A tyrosine on a helix, with leucines nearby and charged side chains farther out, marked the binding site on the target, a transposase IS200-like domain-containing protein from Pseudomonadota. The binder was a helical miniprotein of 86 residues. All structures and binding effects described here were inferred by computation, and none was observed experimentally.

Target sequence: MSRLPRIVLPGVPHHVTQRGNRRERTFFEEGDYALYLDLLADAAVRHGVAIWSYCLMPNHVHIVAVPRDEDALGRTFRHVHRHYTGYVNARMRVTGHLWQGRFSSVAMDEVHLFAAFRYVALNPVRARLVRRAEDWQWSSTRALIAGADDRVVTVAPTLERIGDFAAFLGEDFDEAFTYAALRKAETLGRPIGSAAWLEEMERATGRKLTPSKRGRKPSEIRG

Starting binder sequence: DLRRRAAELLLRAAMSRDPEEVFRLLDEAERLQRRSGSTGSTSRAVREQIEELREAVRSGDPEVIEEAASRLRLAGMALMIEAARQ

Folding the sequences together gives this model.
Amino acid sequence: MSRLPRIVLPGVPHHVTQRGNRRERTFFEEGDYALYLDLLADAAVRHGVAIWSYCLMPNHVHIVAVPRDEDALGRTFRHVHRHYTGYVNARMRVTGHLWQGRFSSVAMDEVHLFAAFRYVALNPVRARLVRRAEDWQWSSTRALIAGADDRVVTVAPTLERIGDFAAFLGEDFDEAFTYAALRKAETLGRPIGSAAWLEEMERATGRKLTPSKRGRKPSEIRG
Amino acid sequence: DLRRRAAELLLRAAMSRDPEEVFRLLDEAERLQRRSGSTGSTSRAVREQIEELREAVRSGDPEVIEEAASRLRLAGMALMIEAARQ
């Protein structure tokens, strides 16, 4: 049982991440990336998760995922990571933990979702693996630019919001502030959004989602 | 041992862009499977996926080939994991 409340908001996009143990590689050859995507495609359909964006980096993964119910993310990513880890360990004749702990998931409002689409797609460029995001074959960027689903990603929800994905990636953007917020939310594991959005999600789920406010008078807390 | 080697060949076949290499790798993997004496659901699934990829490659359709290759990678993964147990 988790010490922190696991917060999954059905029907809401989540930024899902998982990192290699000690920041070491988790993908070693093209077949490893392909297999992870095969597993993700199968598990997502089976357990009711829509994938709106993904990027497999050499030592971590970024996925924008929308769960049908509160258990869908856990069932999907536990399945994928357990089988992928078993495969890598078997193939490389090693034992132990491939990943640093369990996956992180962070529900997002629309503003942070737009930031996440850019963050995920541009990660291989920031990591200097490729010069253009569409040159990284282990991400959904090619599908999003082409406007056609691949085996993992459904493009319509993203493209209805953004339109021309290539143009979107080319826009000026204050990356330092927005990406820092996404990275911090990954560590905290709580929904990220406007105060108004968080209050709306609290009403819909019955869960406390806003952090306690420092220095606030107790009378401002409604129970 | 033979199942592990078969799994490695299946995974290579599923990533190959050369139809002749695909057929060669699948033929050798199938031979190793027969020699292993394996029976059961994983062994049956592997044989089915081998034939599906052969048919897909003969079709020449890239989408059909990728779908079959994906299923074969999953079957090869299962075989690899089983071979590593015990």

The binder's first and fourth helices faced the target around its Tyr87. Each design was made from, and compared with, the best one so far, called the parent. Replacements always refer to the binder, and the residues they touched to the target.

The first design replaced Arg3, which had no steady contact with the target, with Met. Predicted binding was weaker than the parent's, and the variant could not be placed reliably on the target. The contacts did not explain this loss.

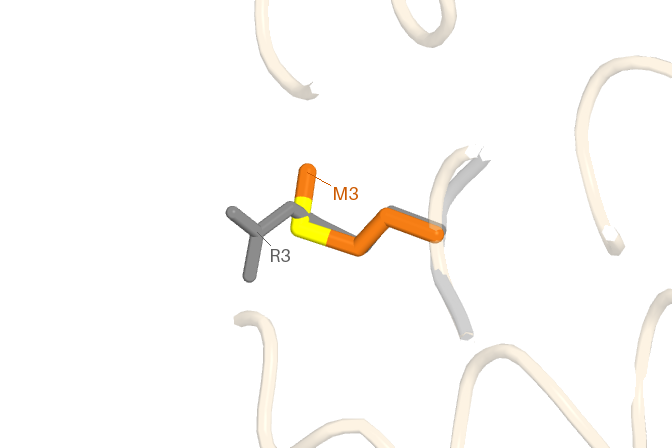
Arg3 to Met is overlaid on the parent's pose, with the old side chain gray and the new one orange; target residues, blue in these close-ups, are too distant to appear. Dashes in these pictures mark polar contacts in a single prediction; the text goes by what most predictions agree on, which may be fewer bonds.

Leu11, which rested against Tyr87 from the first helix, was next changed to Phe. According to the prediction, this variant bound worse than the parent. No dependable pose emerged, perhaps because the larger ring lacked room among its existing neighbors.

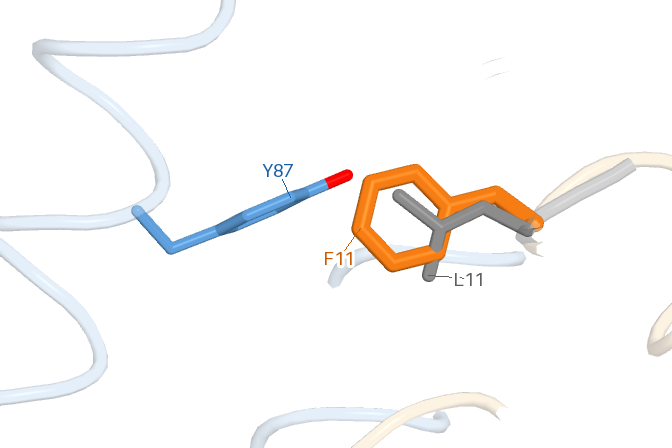
Leu11 to Phe is overlaid on the parent's pose beside target Tyr87.

The third design combined Ser38 to Leu in a loop, Ser41 to Pro in the third helix and Glu67 to Gln in the fourth. None of the old residues touched the target consistently. The expected effect on affinity was detrimental, and the binder's position became uncertain. Proline can disturb a helix, and Gln removed a negative charge near the target's Arg151, but neither effect was isolated.

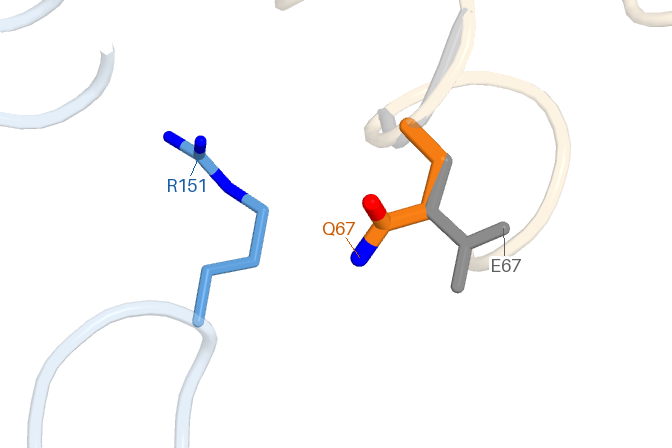
Glu67 to Gln is overlaid on the parent's pose near target Arg151.

Arg4 to Trp, Met80 to Asp and Ile81 to Trp followed. Arg4 had hydrogen-bonded to the backbone of Ala90 and Arg91 and lain against Arg93. Met80 had covered Tyr87, Ala90 and Arg91, and Ile81 had met Gly86 and Tyr87. Modelled with the target, the variant seemed a weaker binder and had no well-defined pose. Lost hydrogen bonds, a charge against nonpolar surface and added bulk were all plausible causes.

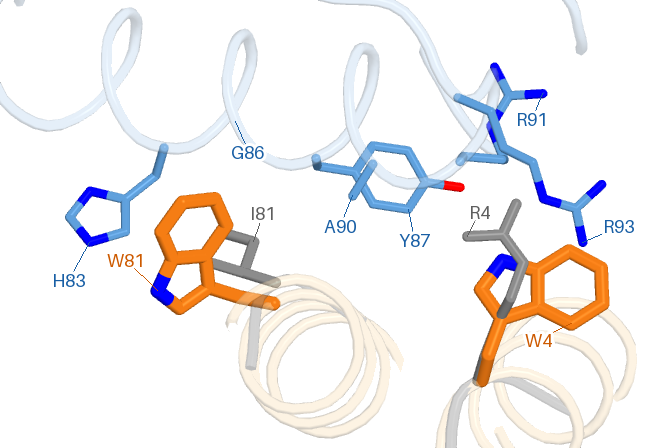
Ile81 to Trp and Arg4 to Trp are overlaid on the parent's pose near target His83, Gly86, Tyr87, Ala90, Arg91 and Arg93.

Ile81 to Trp was then made alone, at the position that touched Gly86 and Tyr87. Predicted affinity hardly moved, and the parent was retained. The pose, however, was different: Trp81 lay against Phe114, Ile162, Ala167, Phe168 and Glu171 and hydrogen-bonded to the backbone of Ile162. The similar outcome therefore gave no evidence that Trp fitted the original site.

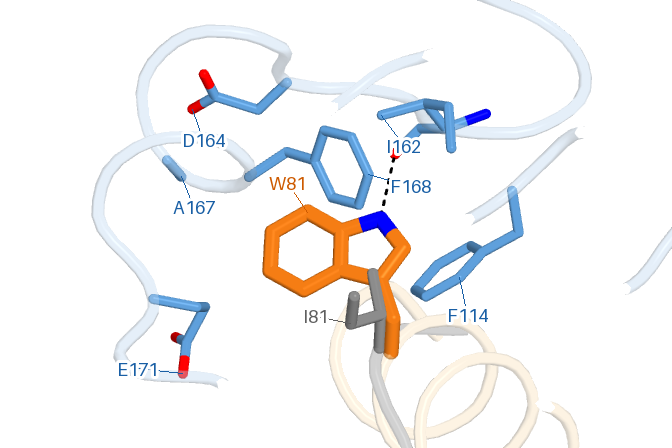
Ile81 to Trp is shown with the parent overlaid on the variant's pose, among target Phe114, Ile162, Asp164, Ala167, Phe168 and Glu171.

The sixth design joined Leu11 to Phe with Leu53 to Met and Met77 to Ala. Leu11 had touched Tyr87, Leu53 had made no steady contact, and Met77 had spread across Leu35, Leu39, His83 and Tyr87. Predicted binding was far stronger, and this design became the parent. Phe11 now reached Gly31 and Leu35 as well as Tyr87, Ala77 kept Leu35 and Tyr87, and Met53 stayed out of contact.

Since Phe11 alone had been unfavorable, its effect apparently depended on its surroundings. Positions 11 and 77 addressed the same patch from different helices, so shrinking one may have made room for a ring at the other. Neither Ala77 nor Met53 was tested alone, however, and the gain belonged to the set.

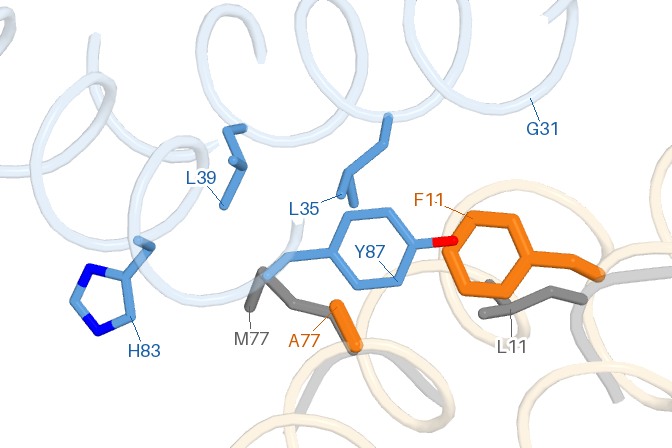
Met77 to Ala and Leu11 to Phe are shown with target Gly31, Leu35, Leu39, His83 and Tyr87.

Next came Met15 to Glu, Arg73 to Glu and Ile81 to Leu. Met15 had lain over Glu30, Gly31 and Ala34, and Ile81 over Gly86 and Tyr87. Arg73 had touched Ala34 and formed a salt bridge with Asp38, despite the like charge of nearby Arg151. The variant was predicted to bind far worse and found no reliable placement. Repulsion of the new glutamates by Glu30 and Asp38 was a likely contributor, although the share of Leu81 remained unknown.

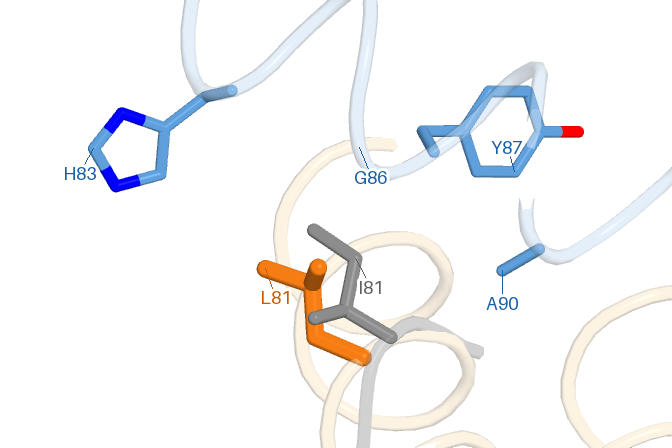
Ile81 to Leu is overlaid on the parent's pose near target His83, Gly86, Tyr87 and Ala90.

Ala77, in contact with Leu35 and Tyr87, was changed to Val. The computed effect on affinity was unfavorable. Val77 kept both partners and added His83, which Ile81 also reached, but Phe11 lost Gly31 and Ile81 lost Tyr87. The branched side chain seemingly displaced its neighbors, consistent with little spare room at position 77 once Phe11 was present.

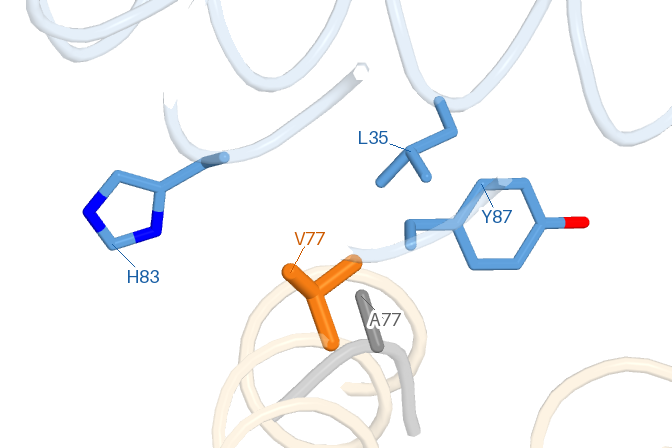
Ala77 to Val is shown with target Leu35, His83 and Tyr87.

The adjacent Ala78, which had no steady target contact, was replaced by Asp. In the modelled complex this variant appeared a far stronger binder, and it became the parent. Asp78 formed a hydrogen bond with His83. A short carboxylate side chain can accept such a bond from a histidine ring, and because this was the only replacement, the new polar contact was the likeliest reason for the gain.

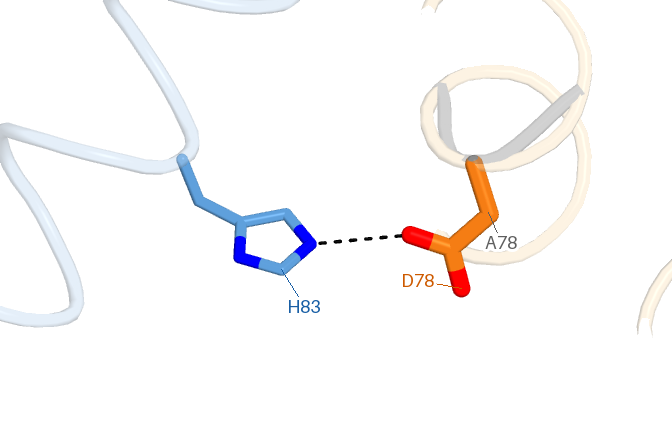
Ala78 to Asp is shown with target His83.

The tenth design paired Ala7 to Ser with Glu67 to Asp, at positions without steady target contacts. Predicted affinity rose, and both replacements were carried forward. Ser7 remained out of contact, while Asp67 formed a salt bridge with Arg151. The shorter acid may have placed its charge better, though its contribution could not be separated from that of Ser7.

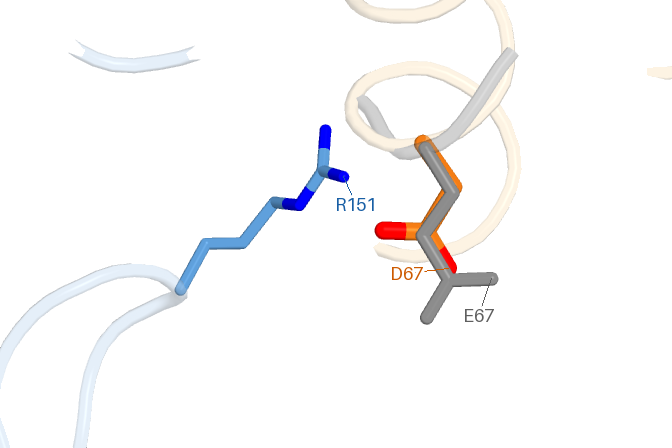
Glu67 to Asp is shown with target Arg151.

Met15 to Ser, Leu74 to Phe and Ala84 to Leu were then combined. Met15 had covered Glu30, Gly31 and Ala34, Leu74 had met Asp38 and Leu39, and Ala84 had touched Ala90. Computed binding was far weaker than the parent's. Ser15 made no steady contact, Phe74 extended to Asp42, Leu84 still touched only Ala90, and the binder's Ser70 lost its hydrogen bond to Arg151. The larger side chains apparently did not make up for the lost contacts and may themselves have crowded the interface.

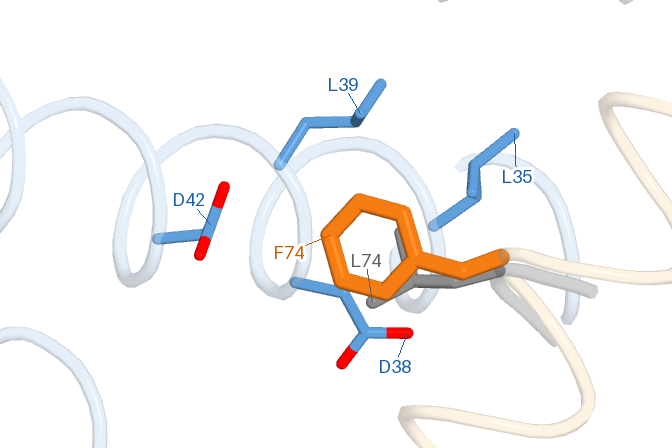
Leu74 to Phe is shown with target Leu35, Asp38, Leu39 and Asp42.

Another design made Asp1 to Ser at the amino terminus, Leu32 to Ala in the second helix and Ser43 to Ala in the third, all at positions lacking steady target contact. The prediction had it binding better, and it became the parent. The new residues did not engage the target either, so the contacts left the gain unexplained.

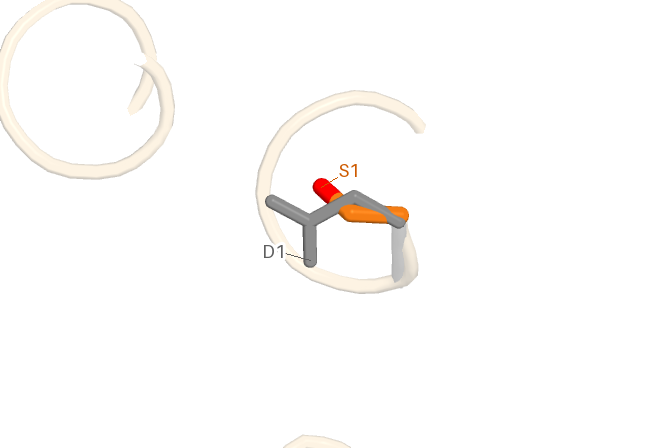
Asp1 to Ser is shown, with no target residue near enough to be drawn.

Arg4 to Tyr, Arg73 to Tyr and Ile81 to Trp were introduced together. Arg4 had bonded to the backbone of Ala90 and Arg91, Arg73 had paired with Asp38, and Ile81 had rested on Gly86 and Tyr87. The expected effect on affinity was severely detrimental, and no trustworthy pose was obtained. Tyrosine could not preserve the salt bridge, and the rings may have been hard to accommodate, but no single replacement could be blamed.

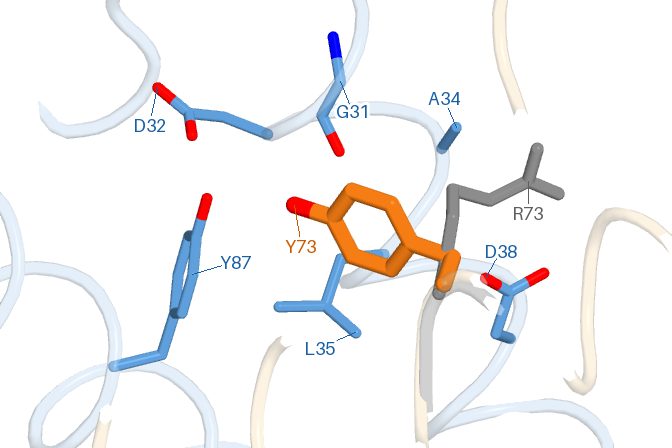
Arg73 to Tyr is overlaid on the parent's pose near target Gly31, Asp32, Ala34, Leu35, Asp38 and Tyr87.

The fourteenth design made Arg4 to Lys and Phe11 to Asp. Arg4 had held the backbone of Ala90 and Arg91, and Phe11 had covered Gly31, Leu35 and Tyr87. As modelled, the variant seemed a far weaker binder. It adopted a different pose in which neither new residue touched the target steadily. Lys kept the charge but lacked arginine's broad hydrogen-bonding group, and Asp was poorly suited to a nonpolar patch, so either could have contributed.

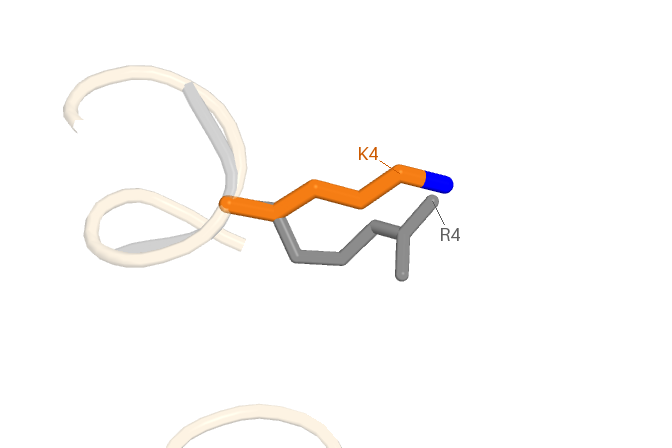
Arg4 to Lys is shown with the parent overlaid on the variant's pose and no target residue in range.

Ile81, still against Gly86 and Tyr87, was changed to Lys. Predicted affinity fell sharply, and the binder's placement was no longer clear. A charged side chain was probably costly on this nonpolar surface, where it would be partly shielded from water.

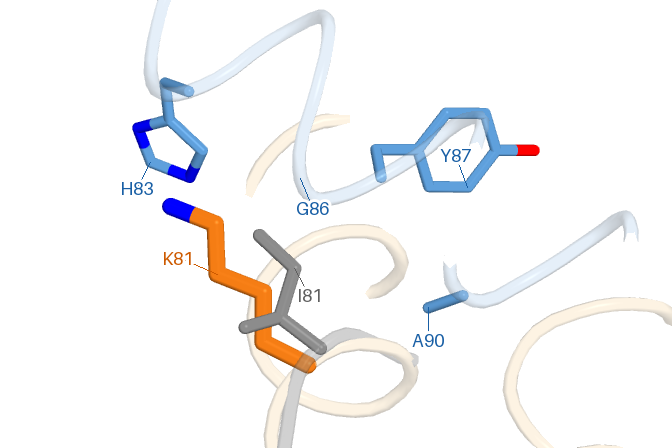
Ile81 to Lys is overlaid on the parent's pose near target His83, Gly86, Tyr87 and Ala90.

The twelfth design was thus the best overall, with a confidently modelled interface and far stronger predicted binding than the starting binder. It carried Ser1, Ser7, Phe11, Ala32, Ala43, Met53, Asp67, Ala77 and Asp78. The salt bridge from Asp67 to Arg151 did not persist in its model, which made that contact a doubtful requirement.

Final binder sequence: SLRRRASELLFRAAMSRDPEEVFRLLDEAERAQRRSGSTGSTARAVREQIEEMREAVRSGDPEVIEDAASRLRLAGADLMIEAARQ

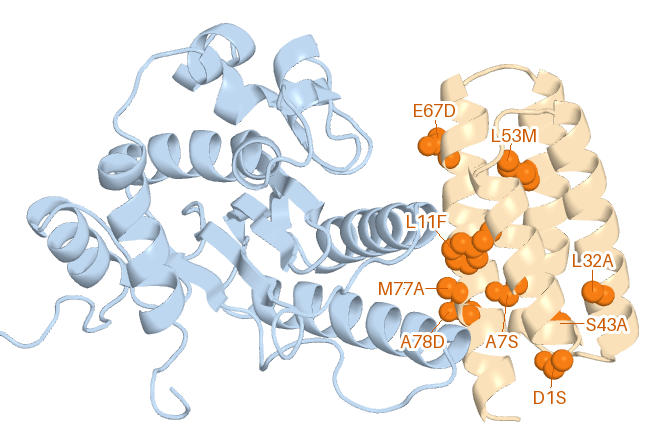
The whole final complex is shown with the target pale blue, the binder pale orange and the side chains that differ from the start as orange spheres.

For this target, the predictions favored a closely fitted nonpolar center over its Leu35 and Tyr87. In the binder, that meant Phe at 11 together with a small Ala at 77, Ile at 81, and surrounding packing from Met15, Leu74, Met80 and Ala84. Around this center they favored specific polar partners: Asp78 for the target's His83, Arg73 for its Asp38, Ser70 for its Asp38 and Arg151, and Arg4 for the backbone of its Ala90 and Arg91. Of these polar residues, only Asp78 was tested by a single replacement. The predictions argued against extra bulk at 77 beside Phe11 and against Lys or a pose-shifting Trp at 81. On the less direct evidence of combined replacements, they also disfavored acids at 11, 15, 73 or 80 and the loss of either interface arginine.